Client: The target is a glycolipid transfer protein domain-containing protein from Digenea, possibly a single domain of it.

Target sequence: MASCEGEDCTFFSRIPKIDDSSCITVELFMSASSILTDFLVLWGKRFYLVKADVDGNIKKVSNAVRDLNVTHLRDMLLQEQTLHLSKKDSSGSVGLLWLKRTYEFLIRTLWHLSQSASADSMYDIIIKAYDETLTKYHNRLMRHTFKLILHSLPKRSSFIKKLAYDHDGCERQSLSAHRG

Starting minibinder: MRKLSPEEELFIDEFFVFVEGLRRNPGEREGISEELEREGEDILEDYENLDDSEESKERLMRRMERFKRKL

Backbone model:
């Protein structure tokens, strides 16, 4: 609130805190999910597969909260645990687990992007976030595959331009001079 | 990297999706053997070093299909 630069004035300030599911409503979660999957679209066609996986896990959560008639993620988790459904691949609990892991990666990517210089490559930015978050859930083959799809990333300037354009006028005015 | 046809790109992307799917369930870190991980890595190296010949592309795609059948 006191400062707009890098903390609350950008695309990052629109991302709700979802790292603690105790009070998160389904509505808030779906809104945050939409924002983060829109961020994935900026990554390019090779990340369509990552986005499809995320969309599938969102569907698991959506189906579970509808079927259980709950409005809070905590209630979904508790009811699935009580019904012994939480370990099933189709469950909202399994879906939410993978979404949490992917969202931690995406949010960490946004953090590193916000700290980066104009000359930094998106590959280096994203691989750093990956090493901090998702790599521990991947074997060597999966890690290698991920690094291959990272080679299709657009330039950092394209990411920044798109993120700033989605923001209000102060960020847009600053970044329009950056567009060269 | 050389250009691939849309069908070839889809086939390769399908292979990437297959590999990613090996970890969809919790605890899947132990889903394949070290030998199969090494074979998968070798296939990815072939992809990275792929030349423009139709023979090389066809060979890679056969290796990818054979790998999928082992899993």
């Amino acid at each position: 609130m006191a400062s707009c630069e890098g903390e609350d004035c950008t695309f990052f300030s629109r991302i709700p805190k979802i790292d603690d599911s105790s009070c998160i409503t389904v509505e808030l979660f779906m809104s945050a999910s939409s924002i983060l999957t829109d961020f994935l679209v900026l990554w390019g066609k090779r990340f369509y597969l990552v986005k499809a996986d995320v969309d599938g896990n969102i569907k698991k959560v959506s189906n579970a909260v509808r079927d259980l008639n709950v409005t809070h993620l905590r209630d979904m988790l508790l009811q699935e645990q009580t019904l012994h459904l939480s370990k099933k691949d189709s469950s909202g609990s399994v879906g939410l687990l993978w979404l949490k892991r992917t969202y931690e990666f995406l949010i960490r990517t946004l953090w590193h992007l916000s700290q980066s210089a104009s000359a930094d490559s998106m590959y280096d930015i994203i691989i750093k976030a990956y090493d901090e978050t998702l790599t521990k859930y991947h074997n060597r083959l999966m890690r290698h595959t991920f690094k291959l799809i990272l080679h299709s990333l657009p330039k950092r300037s394209s990411f920044i331009k798109k993120l700033a354009y989605d923001h209000d006028g102060c960020e847009r005015q600053s970044l329009s001079a950056h567009r060269g | 990297m050389r250009k691939l046809s849309p069908e070839e790109e889809l086939f390769i992307d399908e292979f990437f999706v297959f590999v990613e799917g090996l970890r969809r369930n919790p605890g899947e870190r132990e889903g394949i053997s070290e030998e199969l991980e090494r074979e998968g890595e070798d296939i990815l190296e072939d992809y990275e070093n792929l030349d423009d010949s139709e023979e090389s592309k066809e060979r890679l795609m056969r290796r990818m299909e054979r790998f999928k059948r082992k899993l």

Where is the site?

Consultant: It is mostly helical, with the target's nonpolar Leu49, Leu141, Met142 and Leu148 alongside charged Arg46, Asp53 and Arg140. Every structure and outcome here is computed, with nothing measured.

Client: What do the binder mutations N25F, E28D and I32V do to binding?

Consultant: They are predicted to impair it severely. These loop positions originally touch the target lightly at most, yet the variant has no reliable placement. The contacts don't explain why.

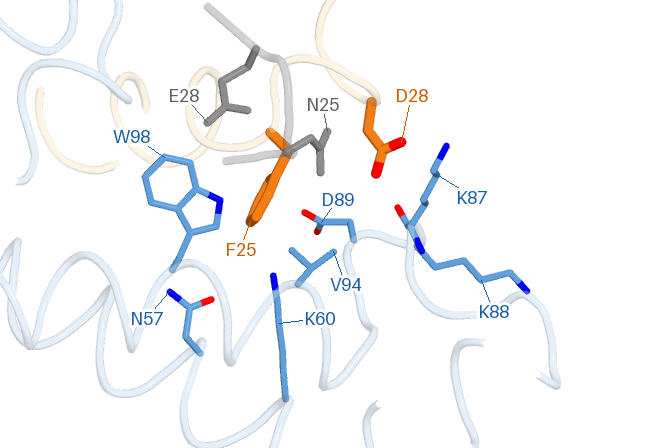
N25F and E28D near target Asp89 and Trp98, with old side chains gray, new ones orange and target residues blue. Only one of the repeated predictions is pictured each time, with dashes for its possible hydrogen bonds; the discussion ignores those that don't recur across predictions.

Client: Does V17K make a better or a worse binder?

Consultant: A better one, as modelled, and it becomes the current lead. Lysine lies against target Leu49 as valine does, presumably using its hydrocarbon stem. Elsewhere, binder Arg23 gains a salt bridge to target Asp53, which may help.

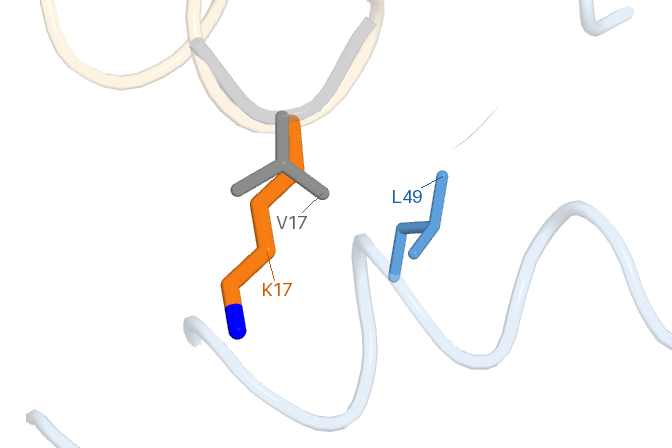
V17K beside target Leu49.

Client: Is the variant with E20Y and E28G predicted to bind more strongly?

Consultant: Yes, and both mutations carry forward. Binder Glu20 sits near target Asp53, a like charge; tyrosine instead nestles against target Leu49, Val50, Asp53 and His138. Trading repulsion for packing plausibly helps, though E28G may contribute even without lasting contact.

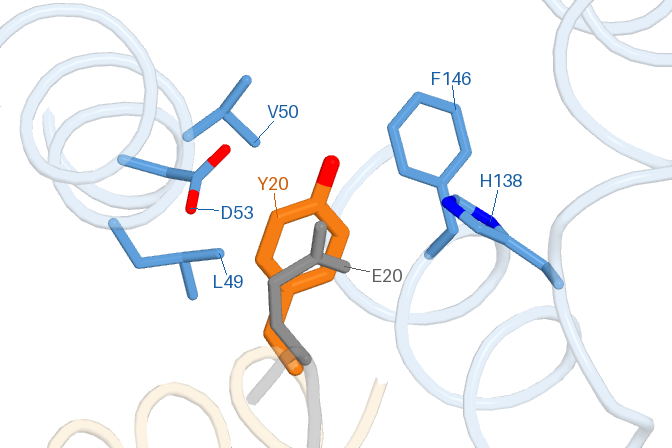
E20Y among target Leu49, Val50, Asp53 and His138.

Client: Gain, loss or no change from E9F with R23Y?

Consultant: A large predicted loss, with no dependable binding mode. Uncharged rings cannot form the salt bridges from binder Glu9 to target Arg46 and binder Arg23 to target Asp53; either could matter.

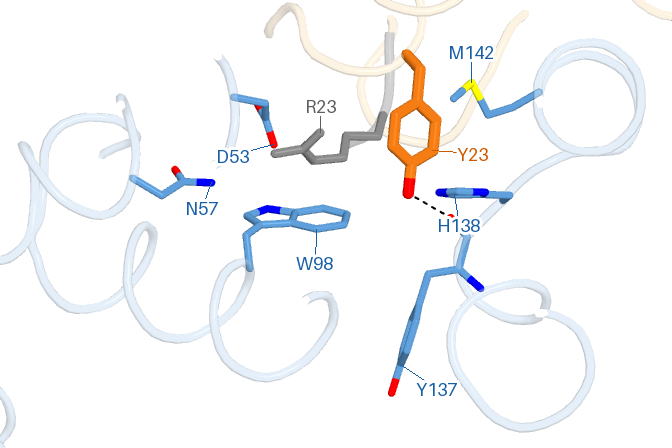
R23Y near target Asp53, Trp98 and Met142.

Client: Do R23E and E41K favour binding or disfavour it?

Consultant: They strongly disfavour it in the prediction. Both reverse a charge, removing salt bridges to target Asp53 and Arg140 respectively. A new hydrogen bond from binder Glu23 to target Asn139 apparently cannot compensate.

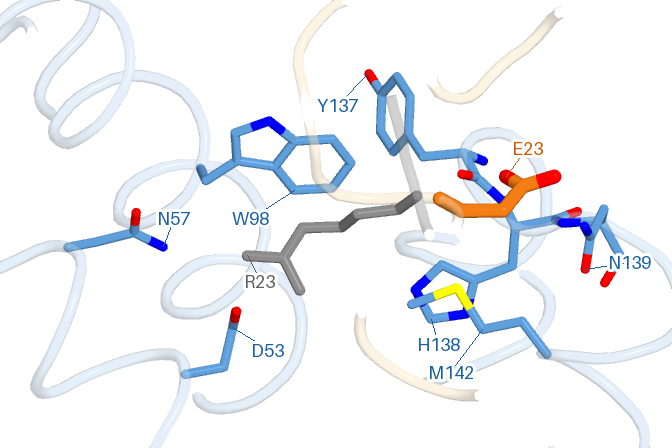
R23E near target Asp53, Asn139 and Met142.

Client: Explain what V19T, E37T and L71Y do.

Consultant: They enhance predicted binding and join the current lead. Binder Thr19, shaped like valine, stays against target Leu141 and adds a hydrogen bond to Thr145. Binder Thr37 rests on target Arg140, giving up glutamate's salt bridge there and its hydrogen bond to Asn139. Position 71 has no consistent contact either way. No single mutation can take the credit.

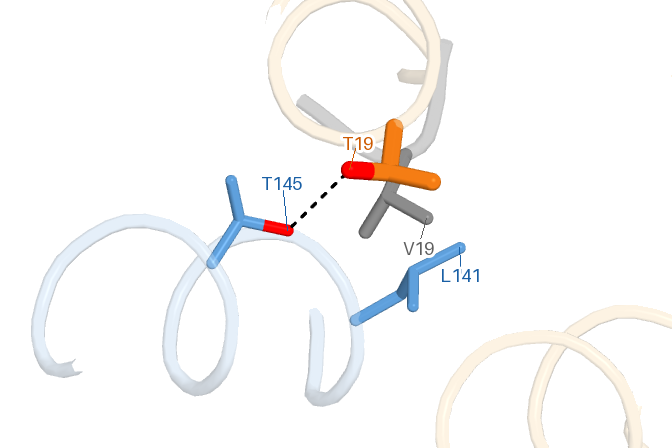
V19T beside target Leu141 and Thr145.

Client: Better or worse with R24N and E41W?

Consultant: Much worse, as computed. R24N removes a salt bridge to target Asp89. Binder Trp41 still meets target Arg140 and His144, but without glutamate's salt bridge and hydrogen bond, suggesting that bulk is no substitute for polar pairing.

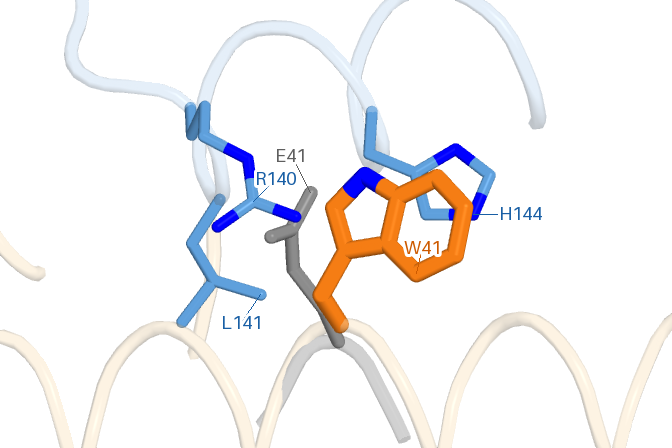
E41W beside target Arg140 and His144.

Client: Is the D13E, K17V and T19V variant expected to bind more strongly?

Consultant: No, far more weakly. Binder Glu13 keeps the salt bridge to target Arg46 and binder Val17 still meets target Leu49, but T19V removes the hydrogen bond to target Thr145. The binder also shifts, and its Tyr20 leaves target Val50, His138 and Phe146, which may add to the cost.

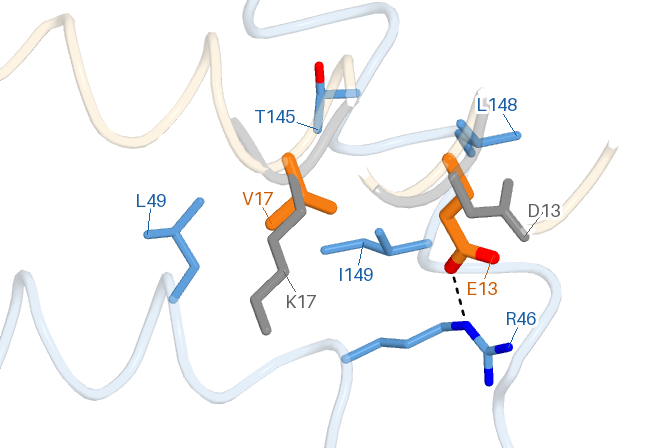
K17V and D13E near target Arg46 and Leu49, with the old binder overlaid on the new pose.

Client: Gain, loss or no change from D13W with Y47W?

Consultant: A large computed loss, leaving the binder's placement uncertain. In the current lead, target Arg46 forms a salt bridge with binder Asp13 and a hydrogen bond with binder Tyr47. Bulky tryptophans lack the oxygens for either, a likely reason.

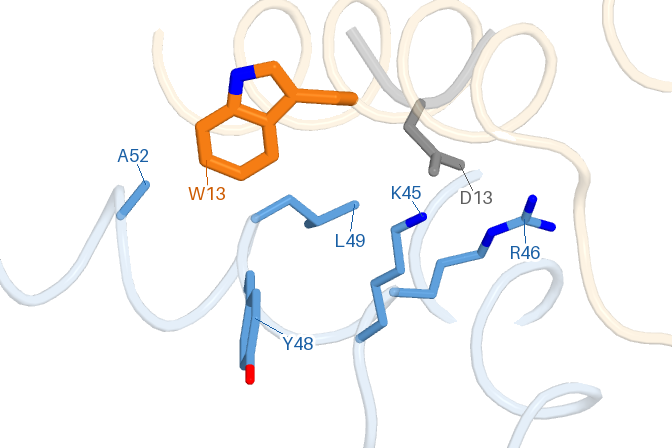
D13W near target Arg46 and Leu49, with the variant overlaid on the earlier pose.

Client: Do E34D and L44N favour binding?

Consultant: They are predicted to disfavour it. The binder's shorter Asp34 loses the salt bridge to target Arg140. Binder Asn44 adds hydrogen bonds to target His144 and Thr145, but binder Glu41 and Glu48 lose theirs to that histidine, so the new bonds may come at the expense of old ones.

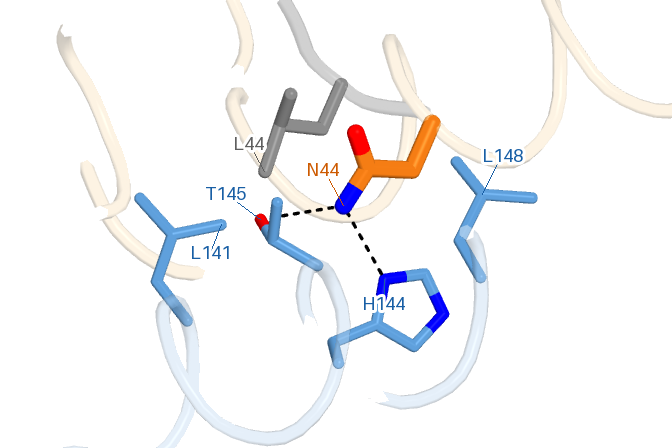
L44N among target His144, Thr145 and Leu148.

Client: What do F16Q and K17V do to binding?

Consultant: They sharply impair it in the model. Binder Phe16 spans target Arg46, Thr145 and Leu148, while glutamine retains only Thr145. Losing the ring probably hurts, but K17V also undoes an earlier gain despite still touching target Leu49.

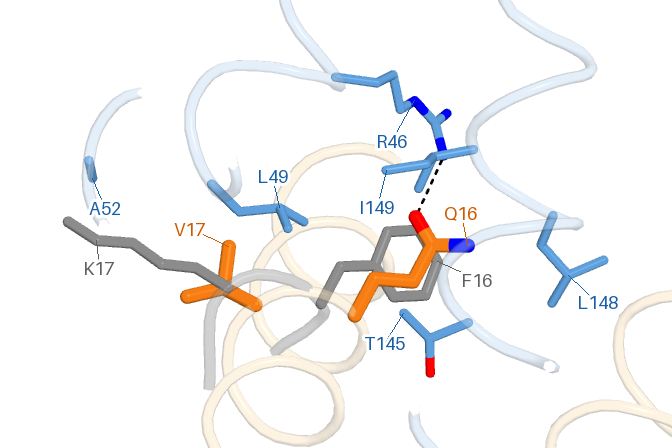
F16Q and K17V near target Leu49, Thr145 and Leu148.

Client: Do Y20F and L44F make a better or a worse binder?

Consultant: A far worse one, by prediction. Binder Phe44 keeps leucine's partners, but the pose changes and binder Phe20 lacks tyrosine's contacts with target Leu49, Val50, Asp53 and Phe146. The missing hydroxyl or the added bulk at 44 could be responsible.

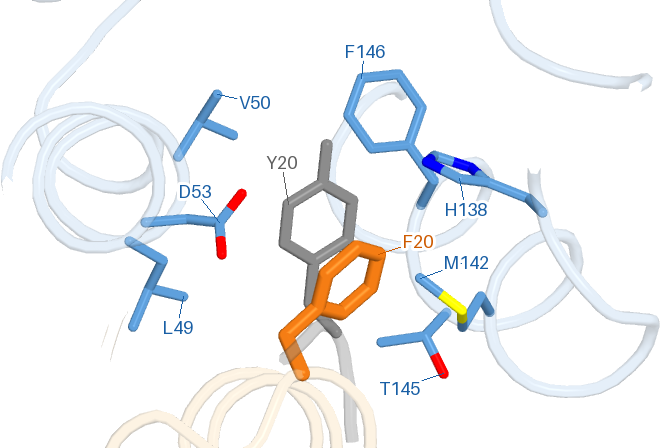
Y20F near target Leu49, Asp53 and His138.

Client: Is the R24H and E45Y variant predicted to bind more strongly?

Consultant: No, it appears comparable, so the current lead stands. R24H gives up the salt bridge to target Asp89, while binder Tyr45 settles against target His144, which glutamate only grazes. These effects may cancel, or both may be minor.

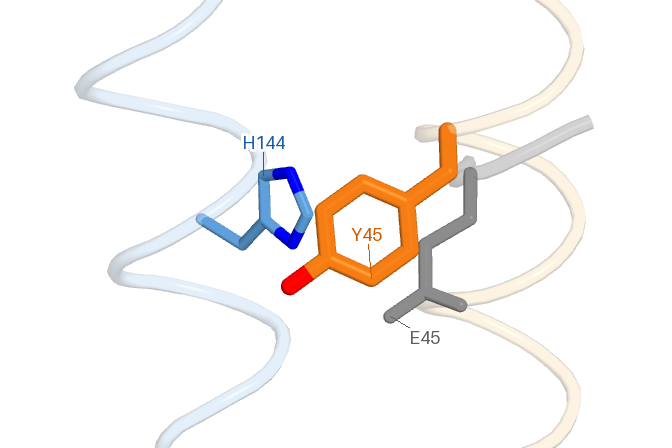
E45Y beside target His144.

Client: Gain, loss or no change from R23Q with L44Y?

Consultant: A large modelled loss. Binder Gln23 stays against target Trp98 and Met142 but loses the salt bridge to Asp53. Binder Tyr44 adds contact with target Leu141 and Thr145, while binder Glu41 loses its bridge to target Arg140. Extra packing seemingly fails to repay the lost charge pairs.

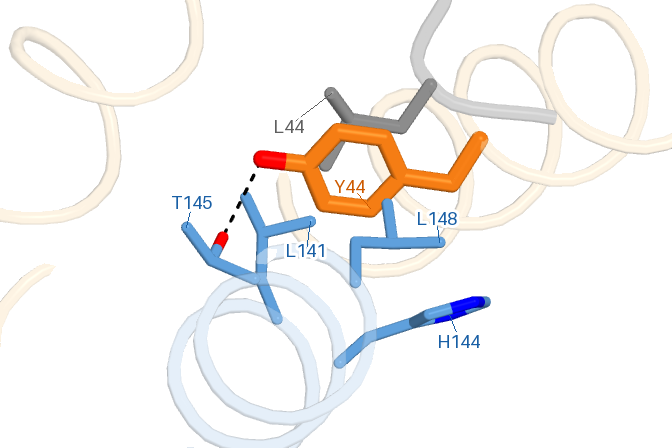
L44Y among target Leu141, His144, Thr145 and Leu148.

Client: Do Y20G and R38F favour binding or disfavour it?

Consultant: They heavily disfavour predicted binding, and no convincing complex emerges. Binder Arg38 only brushes target Arg140, so removing the binder's extensively packed Tyr20 is the likelier cause. Glycine may also loosen that helix.

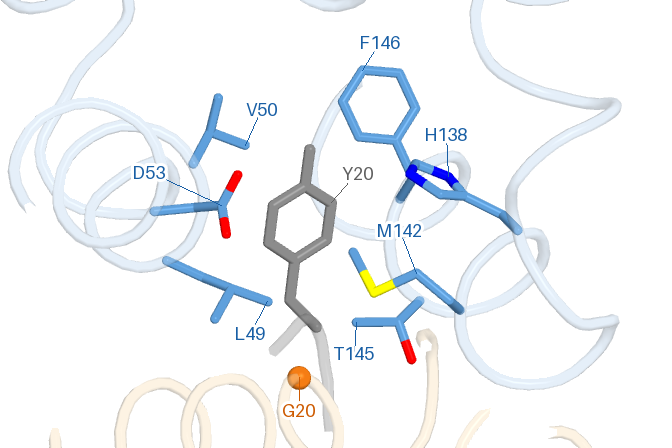
Y20G near target Leu49, His138 and Phe146.

Client: Explain what E9D and L36E do.

Consultant: They enhance predicted binding and are kept. Binder Glu9 has no stable contact by this stage, whereas Asp9 forms a salt bridge with target Arg46. Position 36 skims target Leu141 either way. The binder also moves, its Arg23 losing target Asp53 and Trp98, so the new bridge may be only part of the explanation.

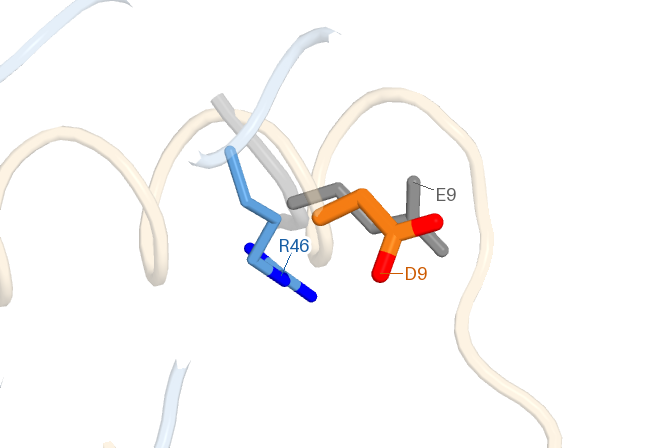
E9D beside target Arg46.

Client: Which design comes out best overall?

Consultant: The one carrying E9D, V17K, V19T, E20Y, E28G, L36E, E37T and L71Y. It has a confidently modelled interface and is predicted to bind far better than the start.

Its sequence: MRKLSPEEDLFIDEFFKFTYGLRRNPGGREGISEEETREGEDILEDYENLDDSEESKERLMRRMERFKRKY

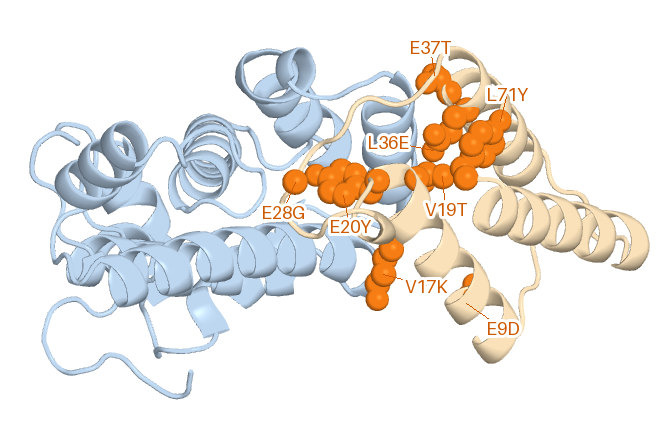
The final complex, with the target pale blue, the binder pale orange and side chains differing from the start as orange spheres.

Client: What does this target want from a binder?

Consultant: The predictions favour a packed centre: binder Phe16 and Leu44 against target Leu148, and binder Tyr20 against target Leu49, Val50, His138 and Phe146. They also favour a small hydroxyl side chain at binder position 19 for target Thr145, and lysine over valine at 17, the only mutation assessed alone.

Around that centre, they favour complementary charges and hydrogen bonds. Target Arg46 takes binder Asp9, Asp13 and Tyr47, while target Arg140 and His144 share binder Glu34, Glu41 and Glu48. Target Asp53 pairs with a binder arginine, Arg23 earlier and Arg29 in the best design.

They argue against placing acids near target Asp53, removing the charge at binder position 41, stripping the rings from 16 or 20, making 44 polar or aromatic, and swapping target Arg46's acidic partners for bulky rings. Those warnings are inferences from combined mutations.